How does a small protein hold on to a surface that offers charges of both signs, a serine-rich loop and a few exposed hydrophobic side chains, all close together? Every polar group it covers gives up water and needs something in return. That is the problem at this site on a bacterial phospholipase D.

Our target: MIGKMRINRLFPIILIFLVGCEIGGNKTQNSTSPTYITVNNRDYFFNVDTLLKGAHSYIHIVMYEMTNSSDSLSKIELLKRDLINKAQADVDVKVILEHSNDNYSLNSYNSDAKTYLEGGGVKVVFDSDAITTHSKLIIVDGRVIVIGSTNWSTSAIEYNNETSIMIDDENIASIYENYFENLWLNYGGSSD

Our starting minibinder, an acidic tail followed by two helices: RRRDDDDDDDDDDDDDEDLSPEERRERRRRNFLRKTKNALGQIAEKAAEYQASGDEEEREEALEQISAAAIDAVISFNVARKL

Folding the sequences together gives this model.
Amino acid sequence: MIGKMRINRLFPIILIFLVGCEIGGNKTQNSTSPTYITVNNRDYFFNVDTLLKGAHSYIHIVMYEMTNSSDSLSKIELLKRDLINKAQADVDVKVILEHSNDNYSLNSYNSDAKTYLEGGGVKVVFDSDAITTHSKLIIVDGRVIVIGSTNWSTSAIEYNNETSIMIDDENIASIYENYFENLWLNYGGSSD
Amino acid sequence: RRRDDDDDDDDDDDDDEDLSPEERRERRRRNFLRKTKNALGQIAEKAAEYQASGDEEEREEALEQISAAAIDAVISFNVARKL
């Protein structure tokens, strides 16, 4: 029990040291921490699926729309399954979903997704009806964020022109984690 | 366009506005039971693919897909039962 915090915090440091050692002997031995890739259109699913499967500490999400499919192996269902698998492995998985005053279809999709995810151990809250939450934001392990236009719907994942970027940077991830935690507490989420 | 009749797309302005809370709960229960049924069908389909394949990579993929569908079936059924 005492050792879990130590293990989670040491992993990135060990990786940085290993990279530095591998390039020893060259005139310059630099390793850069900030990286990014674009995950536009059909590139979103594979890269996000890989990111979520690698999570060890937490996954925090702010999402405008999350839909359901009766096809268990559709891409949006597999992403929700990644969240459930990680929650079952004691990763802290939290999701903030939009709830609207008058968009009944959106509320239906997000309510079914919320109920489903909670059935798998994921923590989910709705926002306030007074303010729209239009974000499509994923934060993993205080290290990586994904941000852009891509909702978790079949249209966004499979068909639309969408733009998103995946950024590996602790400083950027910390900024968005603070943003997430403010919303989470405002909407009645528990701090753990 | 293709297939716009996926469950994951907005059917916007359907009958939910006119449903009582009990009618809406029953519609949701039916939806989760349908999801349960489809997940069970996918388990059976992937088990048959496993049995028909001599390729180790294809067989391992089928097992992963069976696992994903089995998790879906259990959660969807438990949700439906509690609604």

Nothing here is measured: the structures are computed, and each change in binding reflects how a model judges that mutant's interface. We compare each mutant with the parent sequence, meaning the best design up to that point.

We begin with Ala69Ser, in the binder's second helix, where the alanine just grazes target Ser72. Applied to the parent sequence, the edit is predicted to be binding-neutral. The serine brushes target Ser72 and Leu73 without finding a hydrogen bond, so its hydroxyl seems to add little. We keep the alanine.

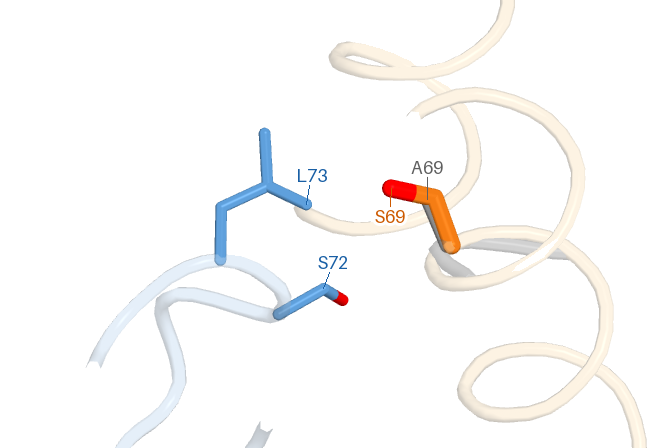
Ala69Ser beside target Ser72 and Leu73, with the old side chain in gray, the new one in orange and target residues in blue. Each close-up shows one of several predicted models, with close polar atoms joined by dashes; the description keeps to bonds found in a majority of the models.

Further along that helix comes Ser76Glu. The serine makes only glancing contact with target Tyr116. The mutant's predicted grip on the target loosens sharply, and we discard it. The model cannot place this binder with confidence, so we have no new contacts to read. Perhaps the serine sits where a longer side chain has no room.

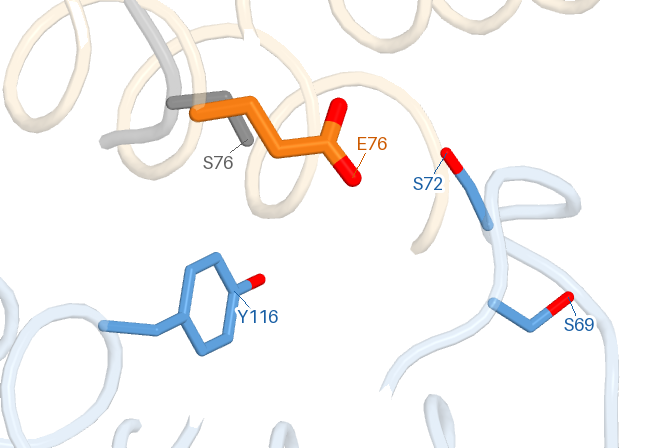
Ser76Glu laid onto the parent's pose, near target Ser69, Ser72 and Tyr116.

Gln42Phe takes us to the first helix. The glutamine hydrogen-bonds to target Asp71 and to both the side chain and backbone of Ser72, and lies against Leu73. As far as predicted binding goes, the edit is detrimental. Phenylalanine keeps only the contact with target Leu73, and the binder shifts. A ring probably cannot repay the lost hydrogen bonds, so glutamine stays.

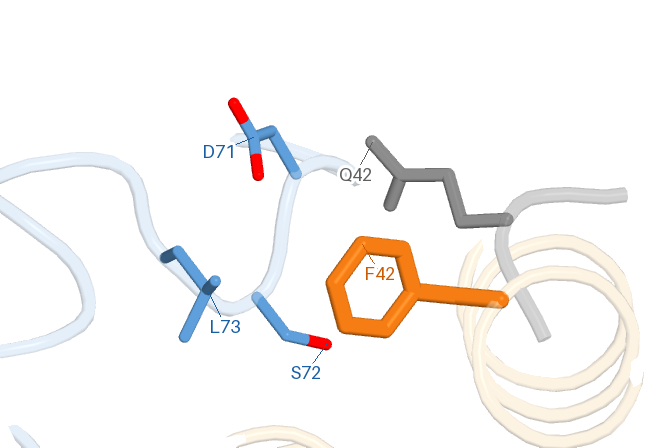
Gln42Phe with target Asp71, Ser72 and Leu73.

In the same helix we have Lys35Ser. The lysine forms a salt bridge with target Glu77, hydrogen-bonds to the backbone of Ser69 and rests on Tyr116. We expect essentially no effect on affinity. The serine only skims target Ser69, Ser70 and Ser72, and in the shifted pose binder Asp72 also loses its salt bridge to target Arg81. Those interactions may be worth less than they look, as is common for charges exposed to water. The parent sequence stands.

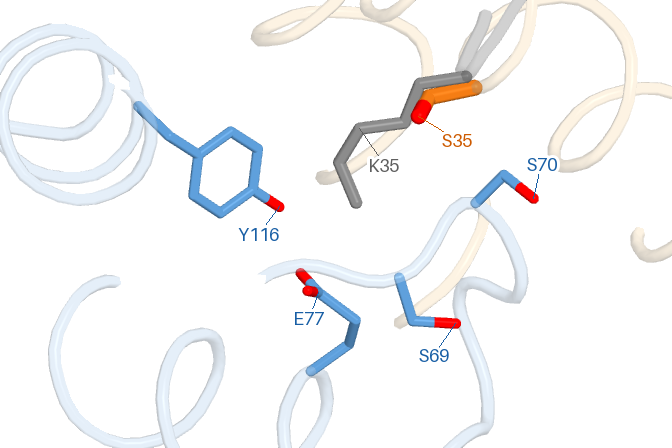
Lys35Ser with target Ser69, Ser70, Glu77 and Tyr116.

Lys35Arg replaces that same lysine, with its links to target Ser69, Glu77 and Tyr116. The modelled complex stays about as stable as before. Arginine keeps the salt bridge and the tyrosine contact, but comes near the positive charges of target Lys80 and Arg81, and the pose moves. Since serine does equally well, this position appears tolerant. We stay with lysine.

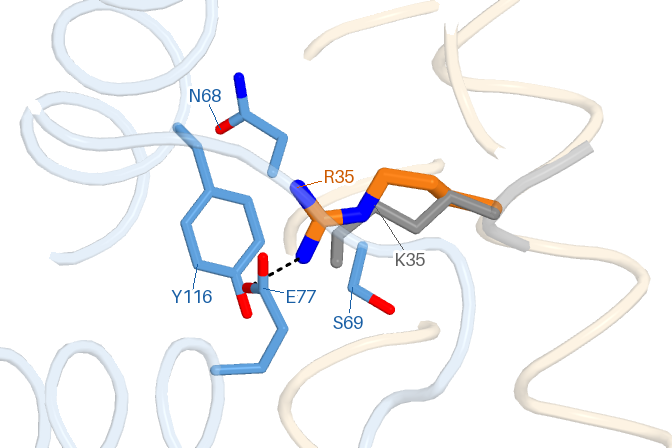
Lys35Arg with target Asn68, Ser69, Glu77 and Tyr116.

Out in the tail, Asp12Ser changes a residue with no lasting target contact. The binder carrying it is predicted to match the parent sequence. Serine finds no steady partner either, although the backbone of binder Asp7 picks up a hydrogen bond to target Tyr109. This stretch is probably too mobile for the edit to matter, and we leave it behind.

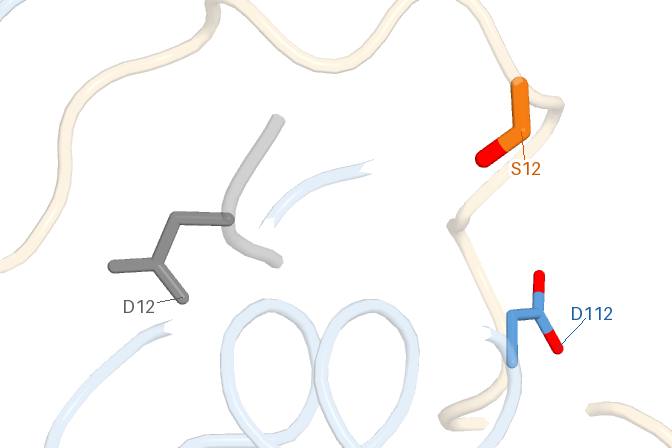
Asp12Ser near target Asp112, with the old binder laid onto the new pose.

Ala69Gly returns to the alanine that grazes target Ser72. Applied to the parent sequence, it disfavors binding in the model. Glycine makes the same faint contact, while the pose shifts and binder Lys35 settles against target Ser70. The contacts do not explain the loss. Glycine may destabilize the helix, which would fit with serine being tolerated here. Alanine remains.

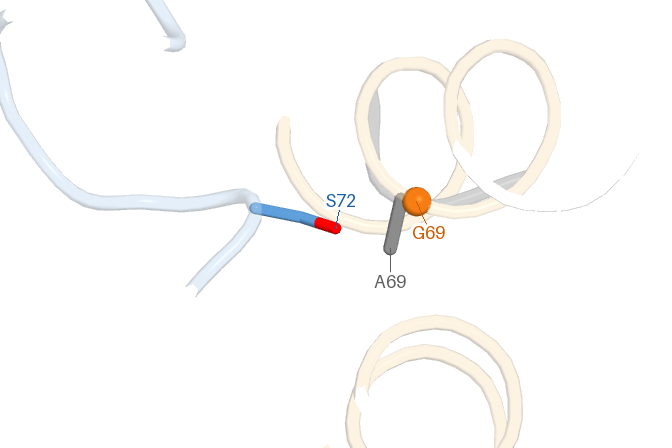
Ala69Gly beside target Ser72.

Now consider Asp72Glu, in the second helix. The aspartate hydrogen-bonds to target Ser72 and Tyr116 and forms a salt bridge with Arg81, while sitting near the like charge of Glu77. The computed grip loosens drastically, and the edit is dropped. No reliable pose emerges. One possibility is that the extra methylene pushes the negative charge toward target Glu77 and spoils the geometry of the hydrogen bonds.

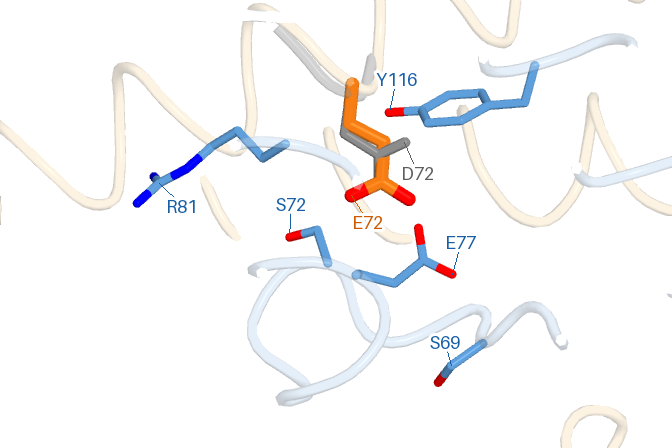
Asp72Glu among target Ser69, Ser72, Glu77, Arg81 and Tyr116.

Asp8Ile alters another tail residue that has no steady partner. As far as binding goes, the prediction is neutral. The pose shifts and isoleucine lightly brushes target Asn68, presumably burying too little surface to help. We do not take it forward.

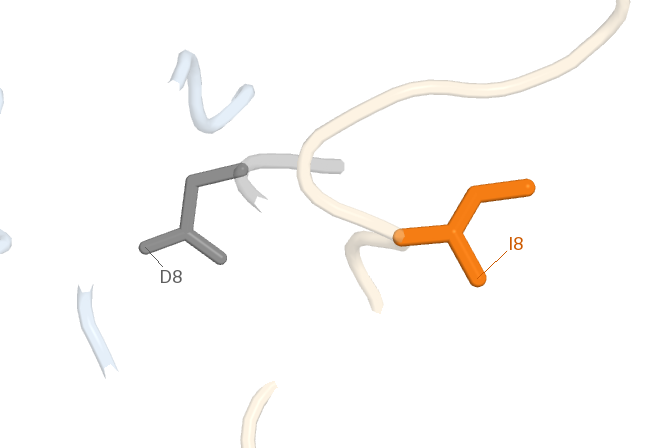
Asp8Ile with the old binder laid onto the new pose and no target residue near enough to draw.

Asp72Tyr revisits the aspartate that bonds to target Ser72, Tyr116 and Arg81 and lies near Glu77. The expected effect on affinity is beneficial, and this mutant becomes the parent sequence. Tyrosine lies against target Ser72, Glu77 and Tyr116 and hydrogen-bonds to the backbone of Ser69. As the pose adjusts, binder Lys35 gives up those last three partners for target Ser70, and binder Ala68 packs against target Arg81. The ring thus takes over much of the lysine's job. The gain likely comes from covering this surface with a broad, uncharged group that can still hydrogen-bond.

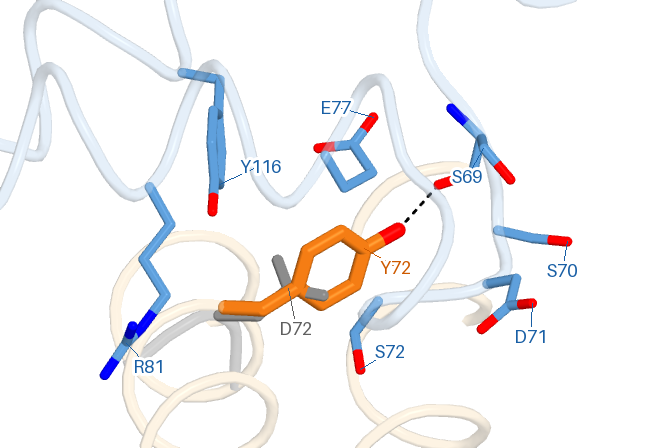
Asp72Tyr among target Ser69, Ser70, Asp71, Ser72, Glu77, Arg81 and Tyr116.

On this new parent we make Asp16Pro, where the tail's aspartate just reaches target Ser108. The complex is predicted to hold much as before. Proline has no steady contact, the pose shifts, and binder Asp9 finds target Thr67 and Ser153. The tail seems to trade one loose arrangement for another, so we keep the aspartate.

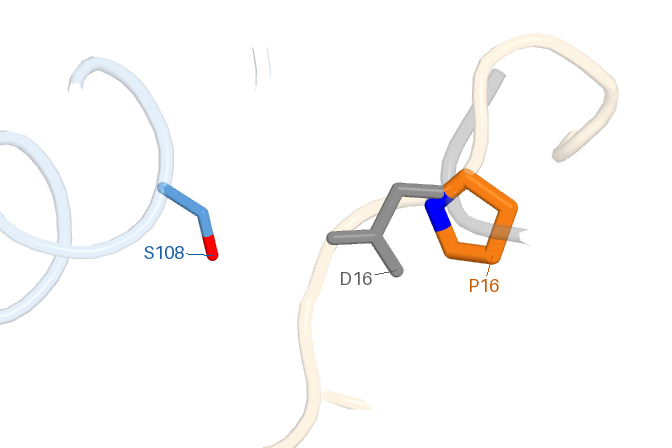
Asp16Pro near target Ser108.

Ile71Gln lies in the second helix, where the isoleucine leans on target Arg81. The binder carrying it outperforms the parent sequence in predicted binding, and we adopt it alongside Asp72Tyr. Glutamine preserves the packing and adds hydrogen bonds to target Arg81 and Asn85. An amide plausibly suits these polar neighbors better than a hydrocarbon does. The pose also shifts, and binder Asp5 gains a hydrogen bond to target Ser153 while approaching the like charge of Glu65, so the effect may not be purely local.

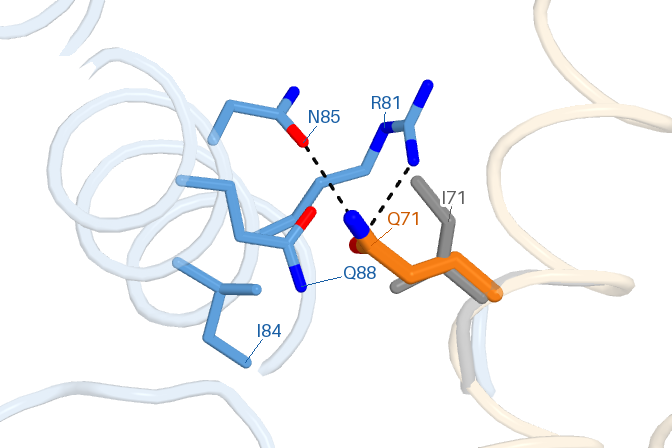
Ile71Gln with target Arg81, Ile84, Asn85 and Gln88.

Near the end of that helix, Val79Phe replaces a valine that rests on target Thr115. Applied to the parent sequence, it is predicted to disfavor binding strongly. The model no longer settles on a trustworthy complex. The ring may simply be too large to fit against the target's helix, and we retain valine.

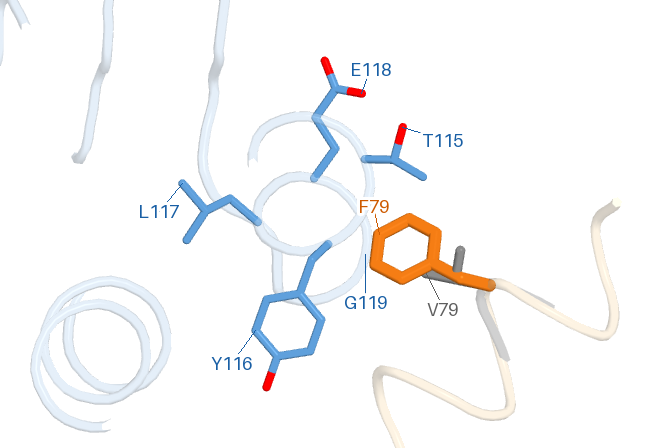
Val79Phe laid onto the parent's pose, beside target Thr115, Tyr116, Leu117, Glu118 and Gly119.

Tyr72Asn changes the tyrosine that covers target Ser72, Glu77 and Tyr116 and bonds to the backbone of Ser69. The modelled grip loosens. Asparagine hydrogen-bonds to target Ser72 and still meets Tyr116, but loses Ser69 and Glu77. Binder Lys35 regains its salt bridge to target Glu77, apparently without making up the difference. Being uncharged is therefore not enough, and the ring's reach and area probably matter. Tyrosine stays.

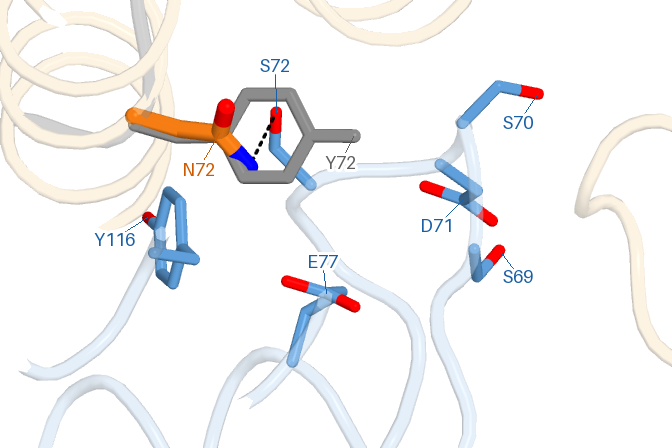
Tyr72Asn among target Ser69, Ser70, Asp71, Ser72, Glu77 and Tyr116.

One helical turn away is Ile75Gln. This isoleucine nestles against target Ile84, Tyr116, Gly119 and Gly120. For predicted binding, the edit is detrimental, and we reject it. Of those partners, glutamine keeps only the tyrosine, and it makes no hydrogen bond. Compare binder position 71, where the same substitution finds polar partners. Here the surroundings are largely nonpolar and seem to call for a branched hydrocarbon.

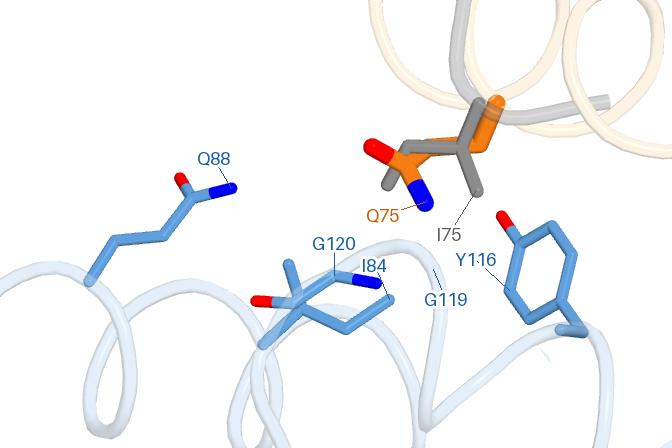
Ile75Gln with target Ile84, Gln88, Tyr116, Gly119 and Gly120.

Asp16Pro comes up again, now on the parent sequence carrying Ile71Gln/Asp72Tyr, where the aspartate still skims target Ser108. No real effect on affinity is expected. Proline again has no steady partner. Binder Asp9, Asp10 and Asp15 meet target Thr154, Tyr109 and Ser108 respectively, while binder Asp5 lets go of target Ser153. These tail contacts look interchangeable, and the parent sequence is unchanged.

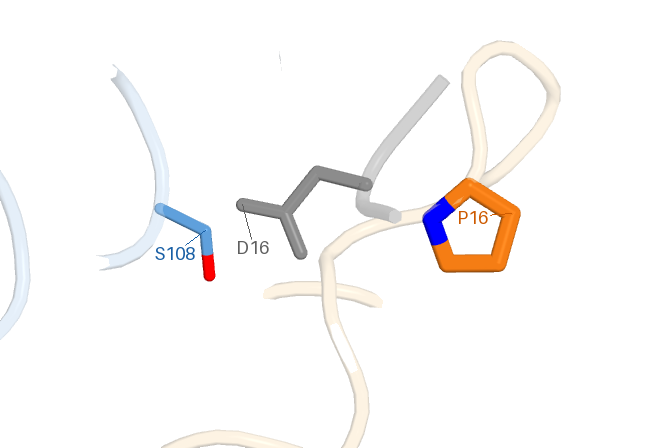
Asp16Pro beside target Ser108.

Ser76Leu returns to the serine at the edge of target Tyr116. Owing to this edit, the predicted complex weakens severely, so serine is kept. The model offers no dependable placement. Because charged glutamate and nonpolar leucine fare alike here, size is the likeliest explanation.

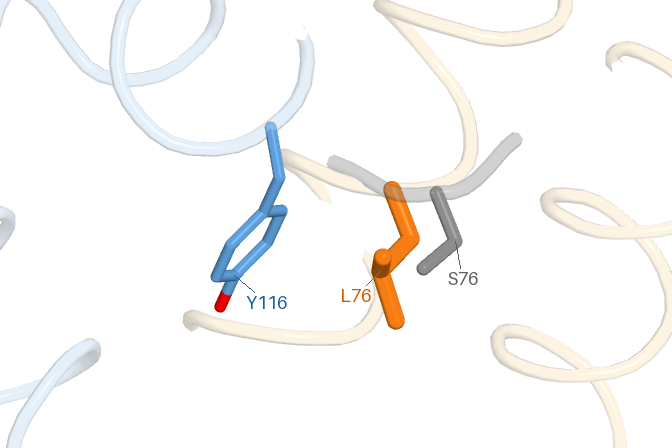
Ser76Leu beside target Tyr116.

Our best design overall therefore carries Ile71Gln/Asp72Tyr. It has a confidently modelled interface and is predicted to bind far better than the starting design.

Its sequence: RRRDDDDDDDDDDDDDEDLSPEERRERRRRNFLRKTKNALGQIAEKAAEYQASGDEEEREEALEQISAAAQYAVISFNVARKL

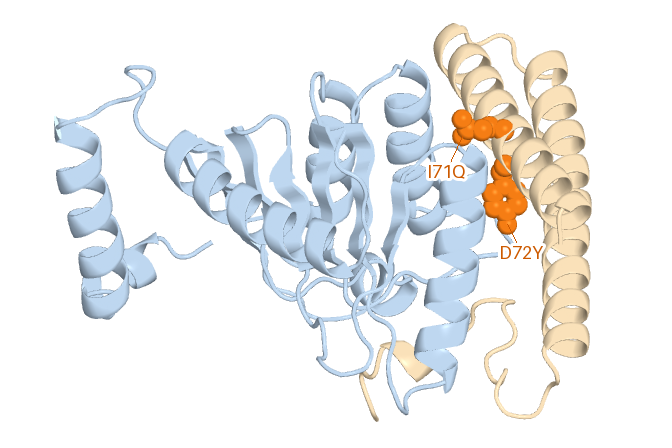
The final complex, with the target in pale blue, the binder in pale orange and the side chains of Ile71Gln/Asp72Tyr as orange spheres.

So what does this target want? The predictions favor a second helix that matches each patch in turn: an amide at binder position 71 for target Arg81 and Asn85, a tyrosine at 72 spanning target Ser69, Glu77 and Tyr116, and a branched hydrophobe at 75 against target Ile84, Tyr116 and the adjacent glycines. On the first helix, they favor a hydrogen-bonding side chain at 42 for target Asp71 and Ser72. Binder Arg28 and Phe32 also hold the region around target Asp112 in the model, though neither is tested by an edit.

The predictions favor keeping binder position 76 small and 79 compact, and avoiding glycine at 69, glutamate or a short polar residue at 72, glutamine at 75 and phenylalanine at 42. The edits at position 35 and in the tail make little predicted difference, even when they change visible contacts.